The target is Ferrous iron transport protein A.

Target sequence: MMKYTPLPTPTVTSNEPIELSSLSVGDAAVITSVIQDSTMRRLQALGFVPGTAIRVIRRAPLGDPTEYELRGTRISLRKNEARRIRIQLSA

Starting minibinder sequence: SLAEEIWDTLAAIQRAGGDRDKDRLRRLRSRLEELGNEMAIAPRVSPNARYIFAKAREMVEEALSQ

Predicted starting complex, target first:
């Protein structure tokens, strides 16, 4: 058995949530949460729910909208919609 | 696919607006109308296609009004 001094109780490190809108084309992520409001219910029905893998496919020339891929389908969002979706980056 | 054609049209509208090329914008508006007619008779139209189409319509009219 490996011997070691028990580590101190980890300090809770708050990592600020990363917004889906901050990702670059080609980035992949897993959705961690969605800010709930009536406009976001549509997106949840389309698969924007915690645990879903998502990838950034392309961005329109003026930077908005952005097209994502999740669960084998393509969905485009405006920046203000994507900023309501929190993600954790994937490798 | 219909969604791809609409996306390409949206991108072209944004470029033509940046160039202030109104003749091209009018041709793109006509292309968008054709795609809208295809959407109206398609048995299924994805939410993505509907969203991109609505955006492209807003953009082309805004660009032509400038």
């Amino acid at each position: 058995m490996m011997k070691y001094t028990p580590l101190p109780t980890p300090t809770v490190t708050s990592n600020e949530p990363i917004e889906l809108s901050s990702l670059s084309v080609g980035d992949a992520a897993v959705i961690t949460s969605v800010i709930q409001d009536s406009t976001m219910r549509r997106l949840q029905a389309l698969g924007f729910v915690p645990g879903t893998a998502i990838r950034v496919i392309r961005r329109a020339p003026l930077g908005d909208p952005t097209e994502y891929e999740l669960r084998g389908t393509r969905i485009s969002l405006r920046k203000n919609e994507a900023r309501r979706i929190r993600i954790q980056l994937s490798a | 696919s219909l969604a791809e054609e609409i996306w390409d049209t949206l991108a072209a509208i944004q470029r033509a607006g940046g160039d202030r090329d109104k003749d091209r914008l009018r041709r793109l508006r006509s292309r968008l109308e054709e795609l809208g007619n295809e959407m109206a008779i398609a048995p299924r139209v994805s939410p993505n296609a509907r969203y991109i189409f609505a955006k492209a319509r807003e953009m082309v009219e805004e660009a032509l009004s400038q």

All structures and binding effects here are computed estimates that only experiments could confirm.

Step 1. Binder Y51, on helix 3, rests against target S76 and L77 and hydrogen-bonds to the backbone of R78. Does predicted binding rise after Y51F?

Result: Yes, it rises sharply, and this variant becomes the parent, the design on which further changes are made. F51 packs against target P65, S76 and R78. The hydrogen bond is gone, which suggests that the site suits a ring with no hydroxyl to accommodate.

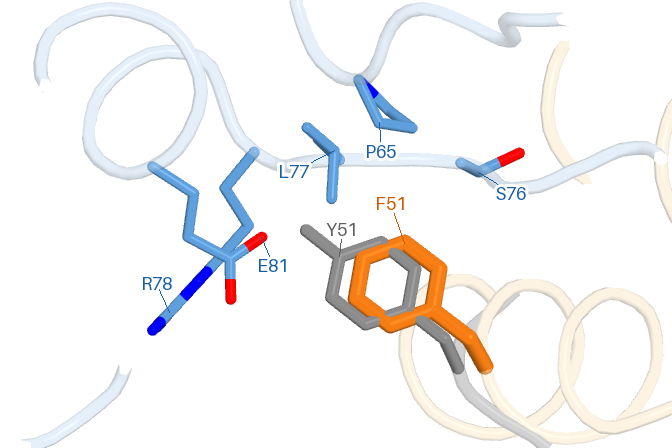
Y51F beside target P65, S76, L77, R78 and E81, with the old side chain gray, the new one orange and target residues blue. Only one of the repeated predictions is pictured each time, with dashes for its possible hydrogen bonds; the description keeps to bonds found in a majority of the models.

Step 2. Binder G18, on helix 1, makes no lasting contact with the target. Is G18D predicted to be better, worse or a tie?

Result: Much worse, with no reliable bound arrangement, so G18 stays. No lost contact explains this; the spot may need glycine's small size or backbone freedom.

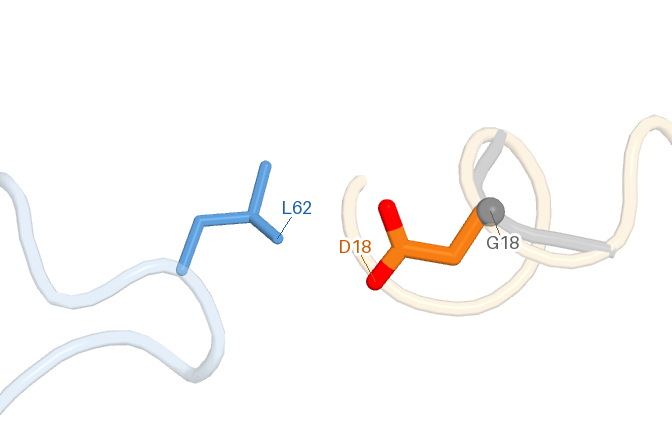
G18D overlaid on the parent's pose, near target L62.

Step 3. Binder N48, on helix 3, hydrogen-bonds to target E67 and to both the side chain and backbone of S76, while touching R74 and I75. Does N48T reduce predicted binding?

Result: Yes, it reduces it greatly, and N48 is kept. The variant cannot be placed with confidence. Threonine, shorter and branched, probably cannot reproduce the amide's bonds to the target's strands.

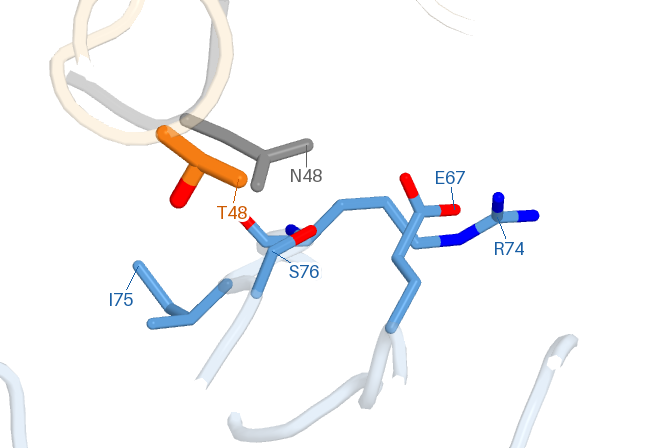
N48T on the parent's pose, with target E67, R74, I75 and S76.

Step 4. Binder A11, on helix 1, sits against P61 in a target loop. In which direction does A11M push modelled binding?

Result: Steeply downward, so the parent is unchanged. No convincing complex emerges, perhaps because methionine is too long for the space between helix and loop.

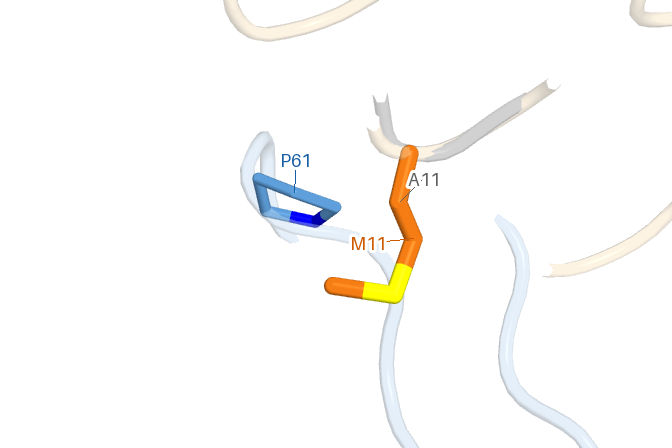
A11M on the parent's pose, beside target P61.

Step 5. A11L replaces the same binder alanine next to target P61. Would this variant be expected to lose grip?

Result: Yes, its predicted grip loosens greatly, and A11 stays. Its placement is also uncertain. Two larger nonpolar residues faring poorly points to a shortage of room.

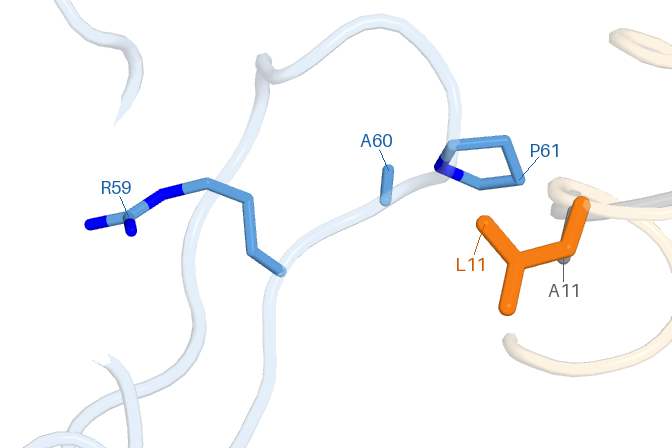
A11L on the parent's pose, with target R59, A60 and P61.

Step 6. Binder N48 has target E67 and S76 as hydrogen-bond partners. Does computed binding rise after N48E?

Result: No, it falls a long way, and the change is dropped. There is no dependable pose to inspect, but glutamate is longer, lacks the amide's donor group and would likely repel target E67.

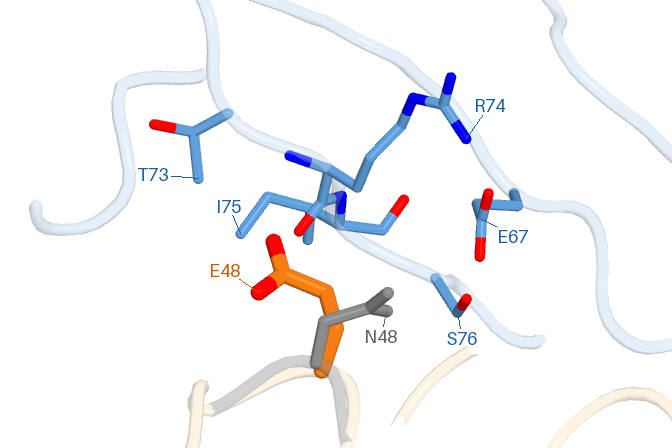
N48E on the parent's pose, with target E67 and T73 through S76.

Step 7. Binder F51 lies against target P65, S76 and R78. Which tag fits the prediction for F51L: better, worse or tie?

Result: Worse by a wide margin, so F51 remains. The variant finds no clear seat on the target. Leucine is nonpolar too, so the ring's size or flat shape seems to matter.

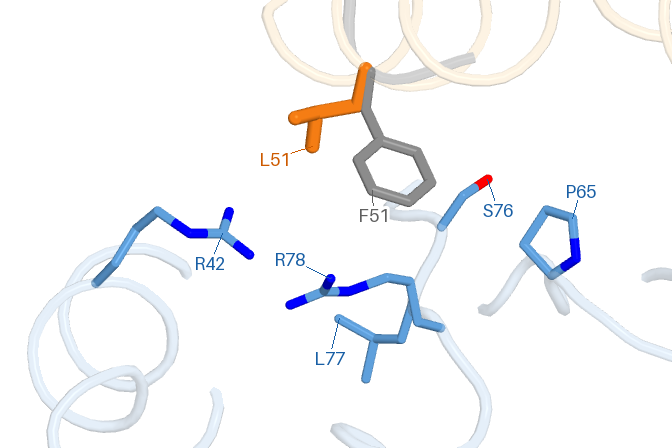
F51L on the parent's pose, with target R42, P65 and S76 through R78.

Step 8. Binder Q14, on helix 1, touches target P61 and L62 and hydrogen-bonds to the backbone of L62 and D64. Does Q14L reduce modelled binding?

Result: Yes, severely, and Q14 is retained. The bound structure is uncertain. Leucine's side chain cannot form hydrogen bonds, so it presumably leaves the loop backbone without a partner.

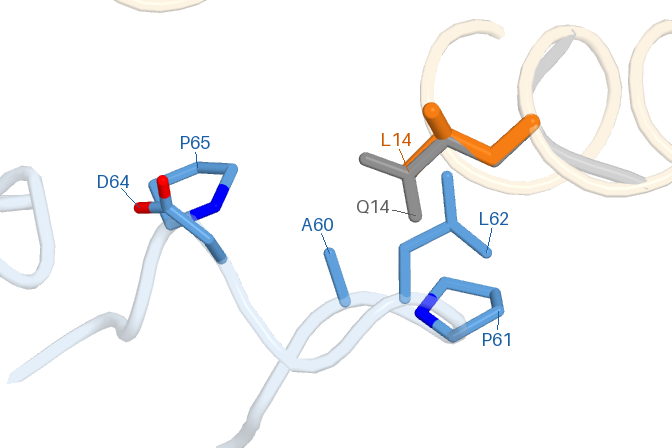
Q14L on the parent's pose, with target P61, L62, D64 and P65.

Step 9. Binder K55, on helix 3, leans on target P65. Which way does K55H move predicted binding?

Result: Upward, and this variant, carrying F51 and H55, becomes the parent. H55 also touches target P65, so the contacts do not explain the gain. One possibility is that a mostly neutral ring is more comfortable than a positive lysine near target R78.

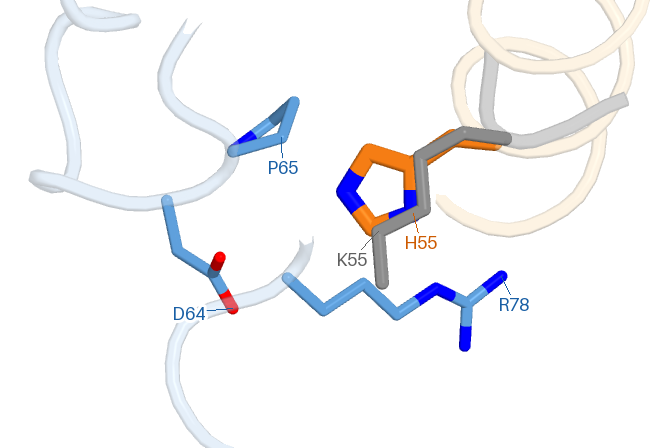
K55H with target D64, P65 and R78.

Step 10. In the new parent, binder N48 still bonds to target E67 and S76 and touches R74 and I75. Would N48R be expected to loosen the grip?

Result: Yes, the predicted grip is far looser, with no trustworthy pose, and N48 stays. Arginine could in principle pair with target E67, but it is probably too long and brings positive charge near target R74.

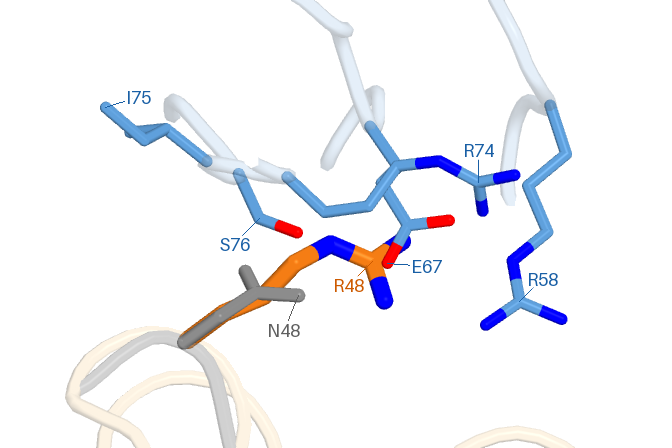
N48R on the parent's pose, with target R58, E67 and R74 through S76.

Step 11. Binder Q14 holds the target backbone at L62 and D64. Does predicted binding rise after Q14R?

Result: No, it drops steeply, and the parent stands. No well-defined complex results. Arginine can donate hydrogen bonds, but it may lack the right reach, and it cannot accept them as glutamine can.

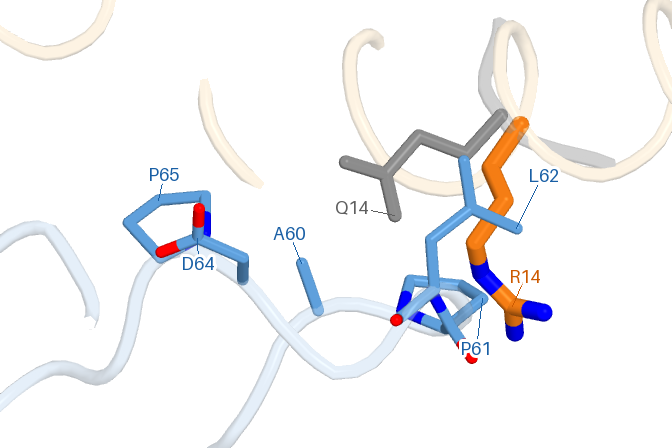
Q14R on the parent's pose, with target P61, L62, D64 and P65.

Step 12. The ring of binder F51 meets target P65, S76 and R78. Is F51A computed to be better, worse or a tie?

Result: Far worse, so F51 is kept. The binder's position becomes doubtful. A methyl group likely leaves most of the ring's space empty, consistent with the leucine result.

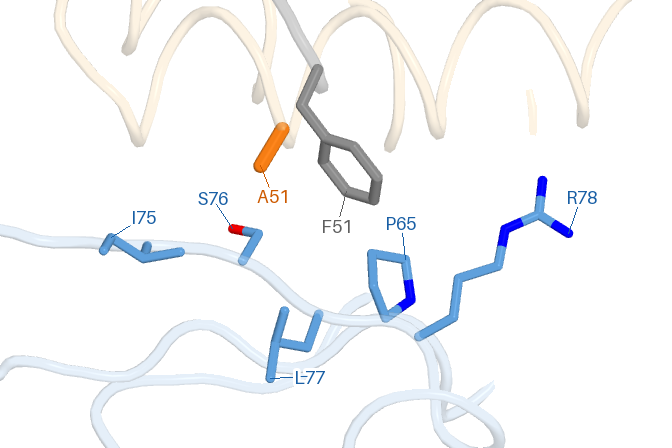
F51A with target P65 and I75 through R78.

Step 13. Besides bonding to the loop backbone, binder Q14 packs against target P61 and L62. Does Q14M reduce predicted binding?

Result: Yes, by a large amount, and the change is discarded. No reliable pose appears. Methionine is close to glutamine in length and flexibility, which implicates the missing amide.

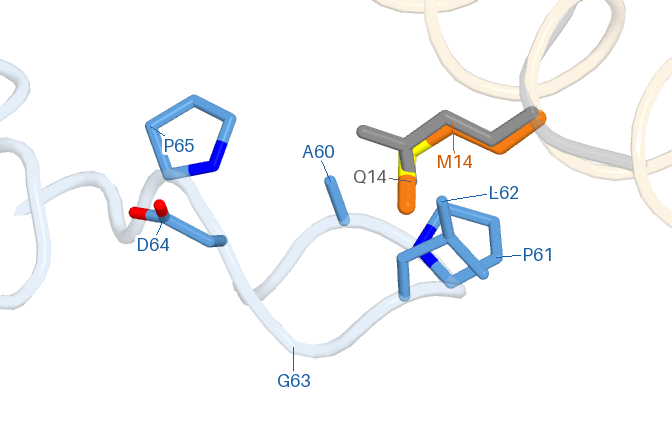
Q14M on the parent's pose, with target A60 through P65.

Step 14. Q14L comes up again, now in a parent with H55, replacing the binder glutamine that bonds to target L62 and D64. In which direction does it push computed binding?

Result: Sharply downward again, with no settled placement, so Q14 stays. H55 apparently cannot make up for the loss of those hydrogen bonds.

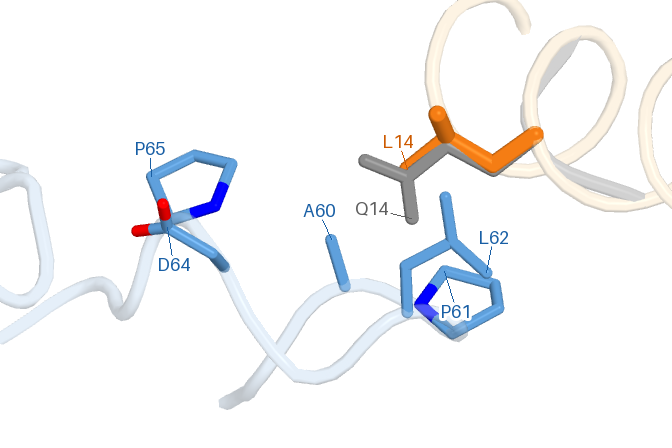
Q14L on the parent's pose, beside target A60, P61, L62, D64 and P65.

Step 15. Q14H puts a polar ring in place of the binder amide that holds target L62 and D64. Would the modelled variant lose grip?

Result: Yes, its predicted grip weakens greatly, and the parent is retained. The pose is again uncertain. Histidine can both donate and accept hydrogen bonds, but its rigid ring probably cannot match glutamine's geometry.

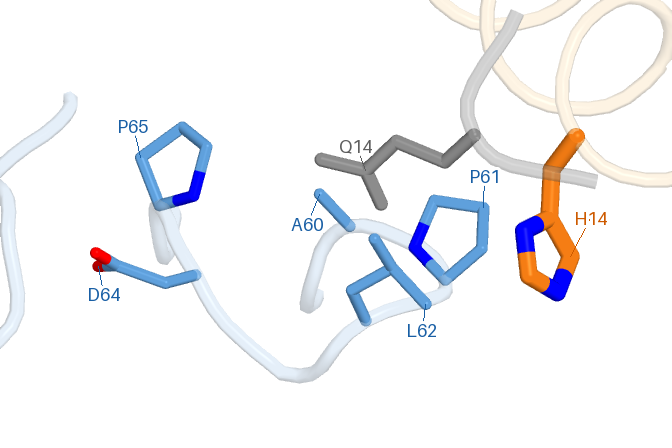
Q14H with target A60, P61, L62, D64 and P65.

Step 16. Binder M59, on helix 3, only grazes target L62. Does predicted binding rise after M59D?

Result: Yes, it rises, and the change is kept. D59 forms a salt bridge with target R78. Binder F51 also trades its contacts with target P65, S76 and R78 for the nonpolar L43, L46 and I75. Both the charge pairing and the ring's new surroundings may contribute.

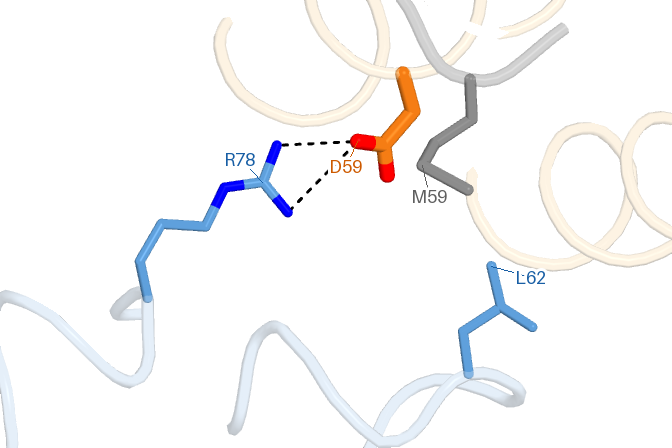
M59D with target L62 and R78.

The best design of the series combines Y51F, K55H and M59D. It is predicted to bind far better than the start, and its interface is modelled with confidence.

Final sequence: SLAEEIWDTLAAIQRAGGDRDKDRLRRLRSRLEELGNEMAIAPRVSPNARFIFAHAREDVEEALSQ

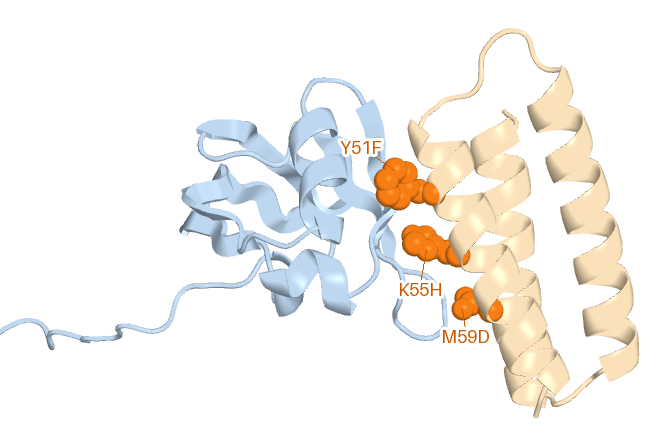
The whole final complex, with the target pale blue, the binder pale orange and the side chains that differ from the start as orange spheres.

The predictions favor a binder that meets this target with two helices. On helix 1, they favor a small alanine at 11 against target P61, and glutamine at 14 to bond with the loop backbone at L62 and D64. Binder W7 covers target R58, R59, A60 and E67, binder E4 pairs with target R58, and binder L10 and R15 touch target P65 and P61 respectively, although none of these binder positions is varied here.

On helix 3, they favor asparagine at 48 for hydrogen bonds to target E67 and S76, and phenylalanine at 51 for the patch formed by target R42, L43, L46, I75 and L77. Around target R78, neutral or acidic partners appear to suit best. Binder H55 ends up against target P65, S76 and R78, with hydrogen bonds to the last two, while binder E58 and D59 form salt bridges with the arginine.

The predictions argue against bulky residues at binder position 11, aspartate in place of glycine at 18, and smaller nonaromatic residues or tyrosine at 51. They also argue against replacing the amides at 14 and 48, where even the other hydrogen-bonding side chains tried fare far worse.